# Minibinder variants against a Nostocales AAA+ ATPase domain protein

The target is an ORC1/DEAH AAA+ ATPase domain-containing protein from Nostocales.

Target sequence, possibly a single domain: MLRYQYYRELIDKLTDSKNINLYGKEGIGKTYTVRECLLKDIQLQAVYLSLEYPFYLDNLFEAIAMSFELYYSLEWSQVVNCLSQGASKLLVLDNFDRLHLASENFAEDLSRLKMLADLDNFSILTISRLPLKYFHFASFTNCFEDFIMDGSNCWIF

Starting binder: MSSDEPAKVMALSSDSSMSRRDVRRLHELLSARLRGGDTVAPISVRPGEVKVFLRPRSRKRYRLIATLPRPPGATPEEIADEVVRAVNR

Structure prediction before any mutation:
């Protein structure tokens, strides 16, 4: 888990509608920090999706829409328009590396996610093993700040 | 006529109230038991309940077909039984 100073910084950035890629080695406590701490503390309407499951990858944008209670099968631009209104929101995409490996149309998926990342009232938190620059899609990755978890900022157990 | 095609299943716990293991198990159980080619989406947005949505293959809109109680300790098997009953009603 992140030491408190860094954990607080992460929450403050997401509350300020920043987009963050939380990355580090397998087992460093990324998912624990987010699911057991951050999602319980943050004051945003938050949605968590783990991309390790193929059914989320196959239906990602529908899953996002329905998780934000948009139950109509809308065009993506209509979903983005709905989400651009109202209170600040957070989307957590855990195991984000799986999108690169498994998506049939990765560039299109990133373009759609960028539409959310550009909103004033929306934060995306991706959780990965590697920095986003490995995805080679600069228009998307330039929207994000990479936030490492390693021995310099985590409690060691 | 009913199709032998499996239902498309999208089980969600968007507020993290169900464990990842339980969501995976619920998805597996429903994928094995539901047919007809419709999309079935059991969604937990609030603790203590599961909303069951259905989108017929020929339609664009989800319909809410049931709101099921989800007491603490409810198993994925118990939730799956209730979802199957709601879909087959």
């Amino acid at each position: 888990m992140l030491r408190y100073q860094y954990y607080r910084e992460l929450i403050d950035k997401l509350t300020d509608s920043k987009n963050i890629n939380l990355y580090g080695k397998e087992g460093i406590g990324k998912t624990y920090t987010v699911r057991e701490c951050l999602l319980k503390d943050i004051q945003l309407q938050a949605v968590y999706l783990s991309l390790e499951y193929p059914f989320y990858l196959d239906n990602l944008f529908e899953a996002i829409a329905m998780s934000f209670e948009l139950y109509y099968s809308l065009e993506w631009s209509q979903v983005v328009n709905c989400l651009s209104q109202g209170a600040s929101k957070l989307l957590v995409l855990d195991n984000f590396d799986r999108l690169h490996l498994a998506s049939e149309n990765f560039a299109e998926d990133l373009s759609r996610l960028k539409m959310l990342a550009d909103l004033d009232n929306f934060s995306i938190l991706t959780i990965s093993r590697l920095p986003l620059k490995y995805f080679h899609f600069a228009s998307f990755t330039n929207c994000f700040e990479d936030f490492i978890m390693d021995g310099s900022n985590c409690w060691i157990f | 006529m009913s199709s032998d095609e499996p239902a498309k299943v999208m089980a969600l716990s968007s507020d993290s109230s169900m464990s990842r293991r339980d969501v995976r198990r619920l998805h597996e159980l429903l994928s094995a038991r539901l047919r007809g080619g419709d999309t079935v989406a059991p969604i937990s947005v609030r603790p203590g309940e599961v909303k069951v949505f259905l989108r017929p293959r020929s339609r664009k809109r989800y319909r809410l077909i049931a709101t099921l109680p989800r007491p603490p300790g409810a198993t994925p098997e118990e939730i799956a039984d209730e979802v199957v009953r709601a879909v087959n009603r």

All structures and binding effects here come from computation, not from measurement.

## Design 1: H27L

H27L is predicted to make a far poorer binder than the baseline, the best design so far, which here is the starting sequence. H27, in the binder's first helix, rests against target F55, and with leucine the binder cannot be placed reliably on the target. Leucine is hydrophobic enough for such a neighbor, so the flat ring or polarity of histidine may be what matters.

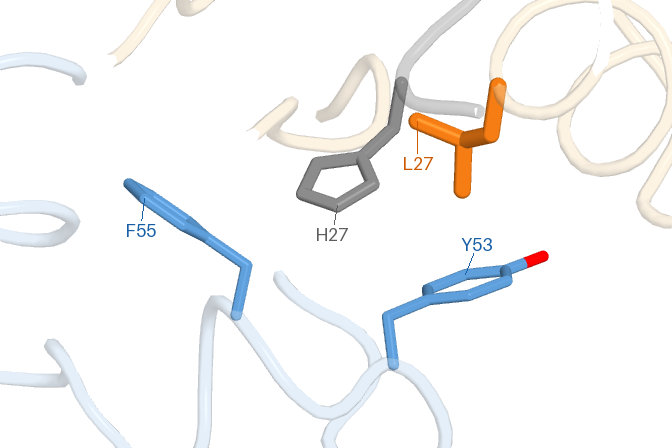
H27L beside target Y53 and F55, with the old side chain in gray, the new one in orange and target residues in blue. Each close-up shows one of several predicted models, with close polar atoms joined by dashes; the description keeps to bonds found in a majority of the models.

## Design 2: H27A

Following H27A, the binder is predicted to bind much more weakly. Alanine removes the ring that meets target F55, and again no dependable complex emerges. Neither a large nor a small aliphatic residue seems to substitute for histidine, so H27 stays.

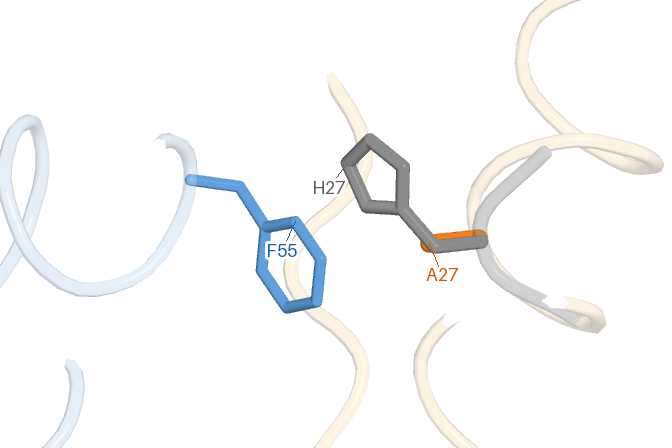
H27A laid onto the baseline pose, beside target F55.

## Design 3: M18Q/R24M

Once M18Q/R24M is in the sequence, affinity is expected to be lower. In the baseline, the backbone of binder loop residue M18 hydrogen-bonds to target R35, and R24 in the first helix lies against target Y53. The variant's binding mode is uncertain, so the loss cannot be traced to a contact or to either mutation. Both are dropped.

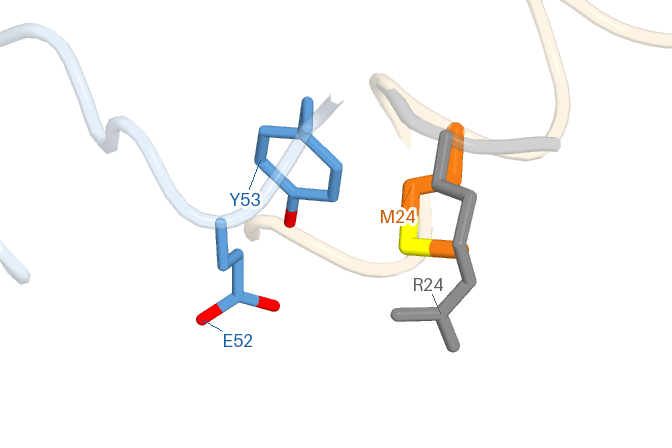
R24M with target E52 and Y53.

## Design 4: S16A/R20N

S16A/R20N is predicted to be highly favorable for binding. Binder loop residue S16 only grazes target R35 and L39, whereas A16 settles against target R35 and Y48 and hydrogen-bonds to R35 through its backbone. In the binder's first helix, R20 contacts target Y53 and forms a salt bridge with E52, but sits near the positive charge of R35. N20 instead hydrogen-bonds to target Y48, S50 and E52.

A short, neutral amide plausibly relieves the repulsion while matching these polar groups, although the two mutations' contributions cannot be separated. This design becomes the baseline.

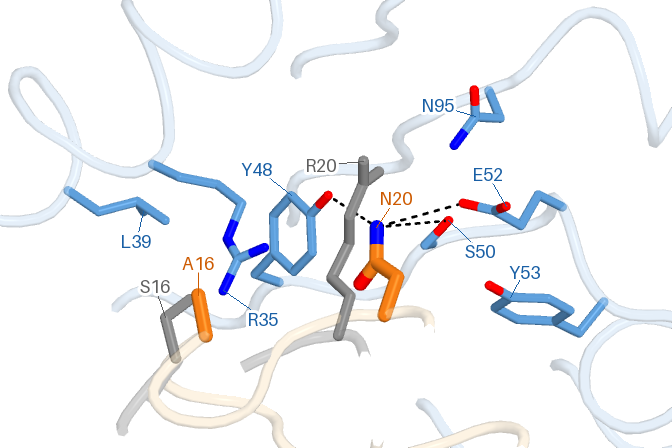
S16A/R20N among target R35, L39, Y48, S50, E52 and Y53.

## Design 5: A41D

The A41D variant is predicted to show far weaker binding than the baseline. A41, in the binder's second strand, lightly touches target M66, and the aspartate variant has no trustworthy placement. A charge beside that hydrophobic side chain may be costly, and aspartate is also a poor strand former. A41 is retained.

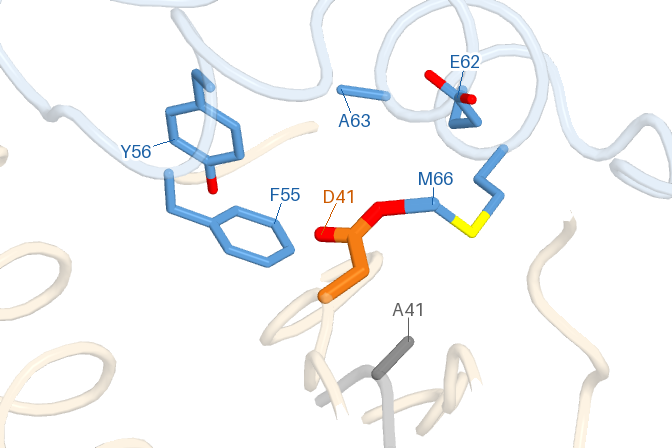
A41D with target F55, Y56, E62, A63 and M66.

## Design 6: S14D/M18Y

S14D/M18Y is expected to give a much poorer binder than the baseline. Binder S14 pairs its backbone with that of target Y48 and leans on target S67, while the M18 backbone, in the same loop, bonds to target R35. The variant's pose is unresolved. The loop may not accommodate the added charge, the added bulk or both, and neither mutation is kept.

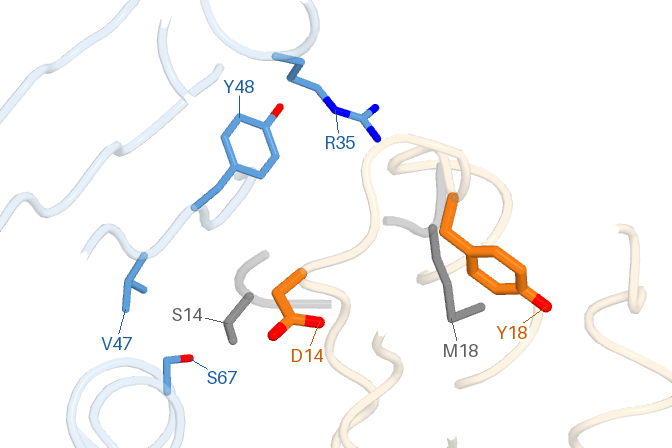
S14D/M18Y laid onto the baseline pose, with target R35, V47, Y48 and S67.

## Design 7: K60Q

Following K60Q, modelled binding is far weaker. Binder loop residue K60 lies against target S73 and shares a backbone hydrogen bond with it. Glutamine could in principle do the same, yet the variant finds no convincing position on the target. The contacts do not explain this result, and K60 stays.

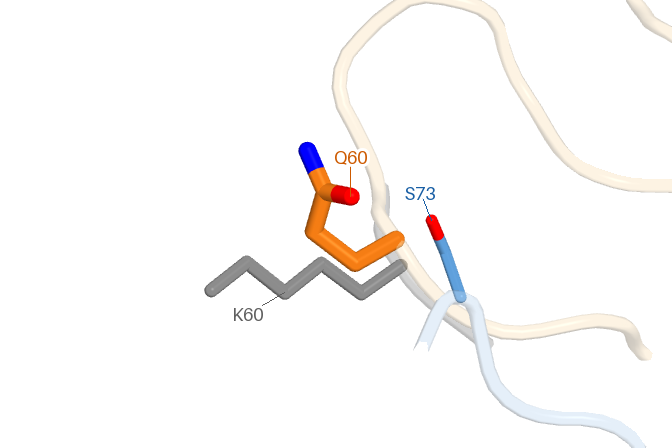
K60Q laid onto the baseline pose, next to target S73.

## Design 8: R61K/Y62E

With R61K/Y62E in the sequence, predicted affinity is much lower. Binder loop residue R61 touches and hydrogen-bonds to target Y72, while K61 merely brushes target S73. Binder Y62 hydrogen-bonds to target E62, covers M66 and Y71, and pairs with the Y71 backbone. Its glutamate replacement reaches target Y71, Y72 and S73 but gives up target E62 and M66.

Binder F53 also loses target Y71, and binder K60 its bond to S73, though some contacts appear elsewhere. Trading an aromatic ring for an acid near a target glutamate is a plausible cause, but R61K may contribute. The baseline is unchanged.

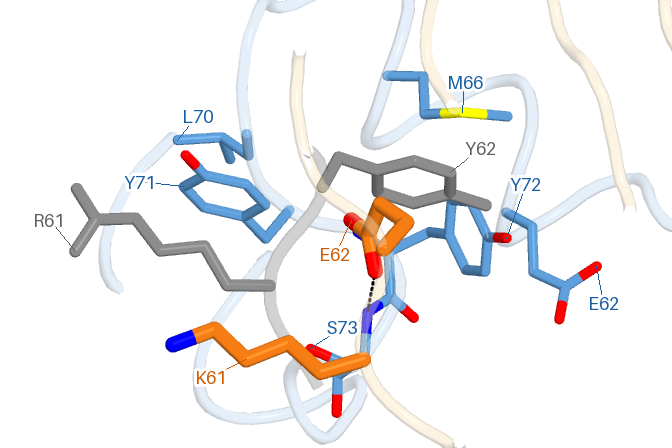
R61K/Y62E facing target E62, M66, L70, Y71, Y72 and S73.

## Design 9: F53L

F53L is computed to be roughly neutral for binding. In the binder's third strand, leucine meets target M66 and Y71 just as phenylalanine does, suggesting that hydrophobic contact suffices here without a ring. Elsewhere, binder M10 gains target N59, while A16 stops packing against target R35 and R61 loses its hydrogen bond to target Y72. The baseline keeps F53.

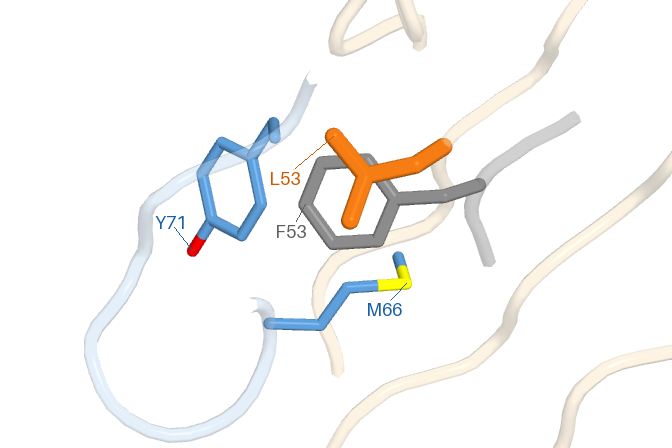
F53L with target M66 and Y71.

## Design 10: P42V

The P42V variant is predicted to bind more strongly than the baseline. Neither residue makes lasting contact with the target from this position in the binder's second strand, so the effect may be indirect: valine suits strands, whereas proline tends to distort them.

Binder L12 now reaches target L49, V45 reaches target S67, and N20 exchanges its hydrogen bond to target S50 for one to R35. Packing of M10 against target E62 and of A16 against target R35 is lost. P42V is carried forward.

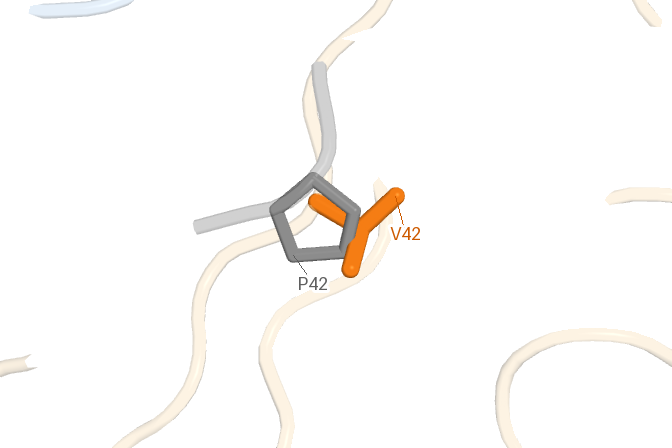
P42V, with no target residue near enough to be drawn.

## Design 11: S14P/R24A

S14P/R24A is expected to make a better binder than the baseline. Binder P14 gives up serine's hydrogen bond to target S67 but still rests against it and keeps the backbone pairing with target Y48. Binder A24 stays against target Y53, without the salt bridge that R24 makes to target E52 in the baseline.

Binder K8 gains a hydrogen bond to target N59, and M10 picks up target N59 and E62, while binder L12, I43 and V45 lose some packing. Proline may stiffen the loop in its bound shape, and alanine suits a helix, but neither effect is isolated. Both mutations join the baseline.

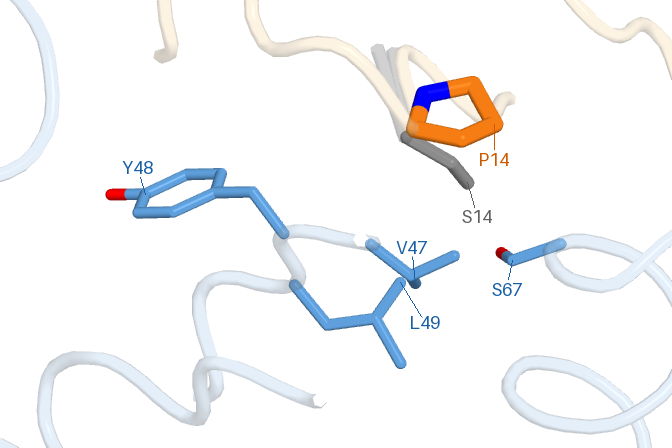
S14P with target V47, Y48, L49 and S67.

## Design 12: M10W

Following M10W, the binder is expected to hold the target more weakly. M10, in the binder's first strand, fits among target F55, N59, E62 and A63. Tryptophan loses F55, and nearby binder L12 loses target A63. The large, rigid ring probably fits this surface less well than flexible methionine, which is retained.

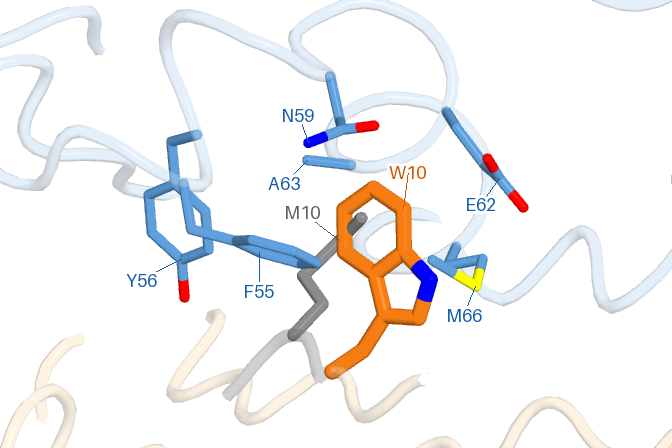
M10W among target F55, Y56, N59, E62, A63 and M66.

## Design 13: P14S/A16S

Once P14S/A16S restores the starting serines, computed affinity is far lower. Binder S14 keeps proline's contacts with target Y48 and S67. Binder S16, however, only skims target R35, L39 and Y48, losing alanine's packing and its backbone bond to R35. Other losses include the bond from binder K8 to target N59.

The contacts point toward position 16, in line with design 4, though a more flexible loop without proline could also matter. P14 and A16 stay.

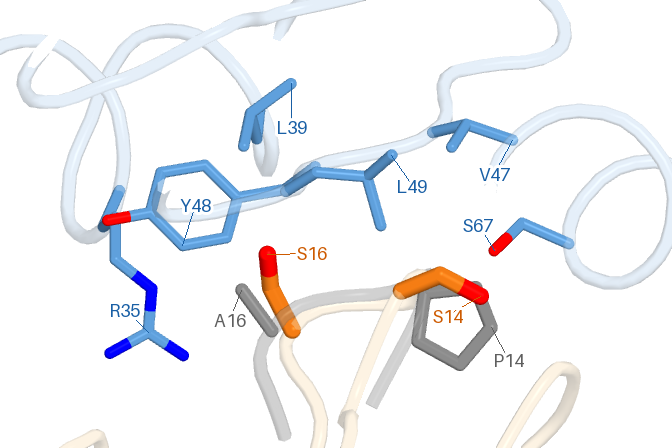
P14S/A16S with target R35, L39, V47, Y48, L49 and S67.

## Design 14: K8T/P14D

K8T/P14D is predicted to be very unfavorable for binding. In the binder's first strand, the shorter T8 loses lysine's hydrogen bond to target N59. Binder D14 leaves target Y48 and S67, and A16 also disengages, while the backbone of binder D15 takes over the bond to target R35.

Aspartate at position 14 may rearrange the loop, which would also fit design 6, but it is accompanied by another mutation in both cases. Neither change is kept.

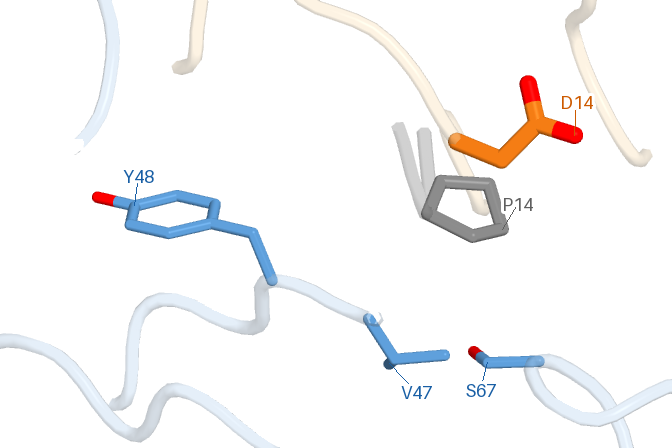
P14D with target V47, Y48 and S67.

## Design 15: R59E

The R59E variant is expected to show binding on par with the baseline. Neither arginine nor glutamate engages the target consistently from this binder loop position, which probably explains why the charge reversal is tolerated. The baseline keeps R59.

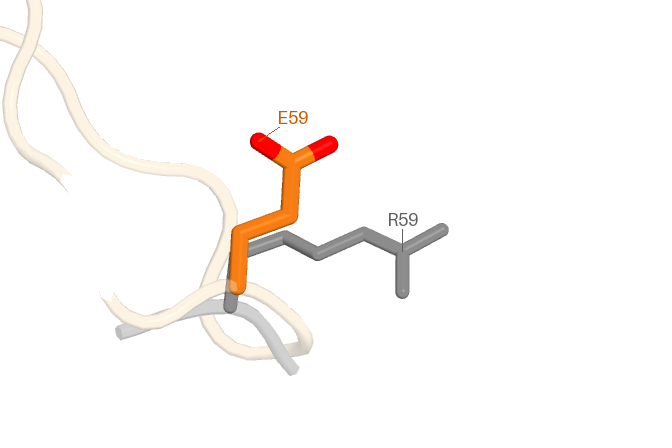
R59E, with no target residue close enough to appear.

## Final design: S14P/S16A/R20N/R24A/P42V

Design 11 is the best overall. It is predicted to bind far better than the starting binder, and its interface is modelled with confidence.

Final sequence: MSSDEPAKVMALSPDASMSNRDVARLHELLSARLRGGDTVAVISVRPGEVKVFLRPRSRKRYRLIATLPRPPGATPEEIADEVVRAVNR

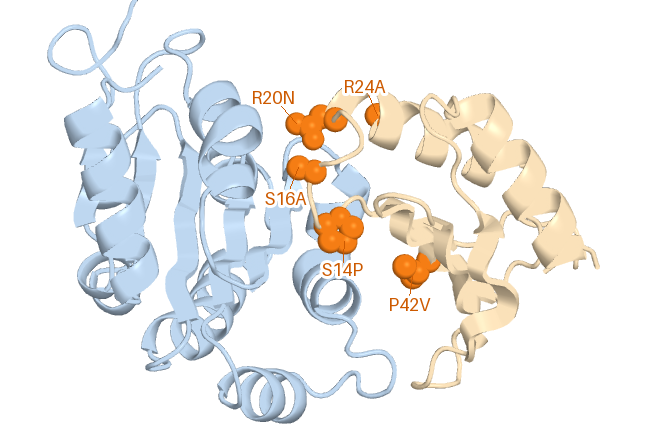
The whole final complex, with the target in pale blue, the binder in pale orange and side chains that differ from the start as orange spheres.

## What this target wants from a binder

Around target R35, Y48 and Y53, the predictions favor compact, uncharged binder residues. These are proline at 14 and alanine at 16, in a loop that binds largely through its backbone, and a hydrogen-bonding asparagine at 20. Alanine appears sufficient at 24, and salt bridges to target E52 seem dispensable.

From target F55 to Y72, they favor hydrophobic and ring contacts: binder H27 against target F55, flexible M10 and L12 against the target's helical surface, and binder Y62 with phenylalanine or leucine at 53 over target M66 and Y71. Valine is preferred to proline at binder position 42, and in the final complex it too touches target M66. Binder K8, R55 and R46 add polar links to target N59, E62 and E69, respectively, and binder R61 rests on target Y72.

The predictions disfavor leucine or alanine at binder position 27, tryptophan at 10, aspartate at 41 and glutamine at 60. Acids at 14 or 62 and replacements of M18 also look risky, although that evidence comes only from paired mutations.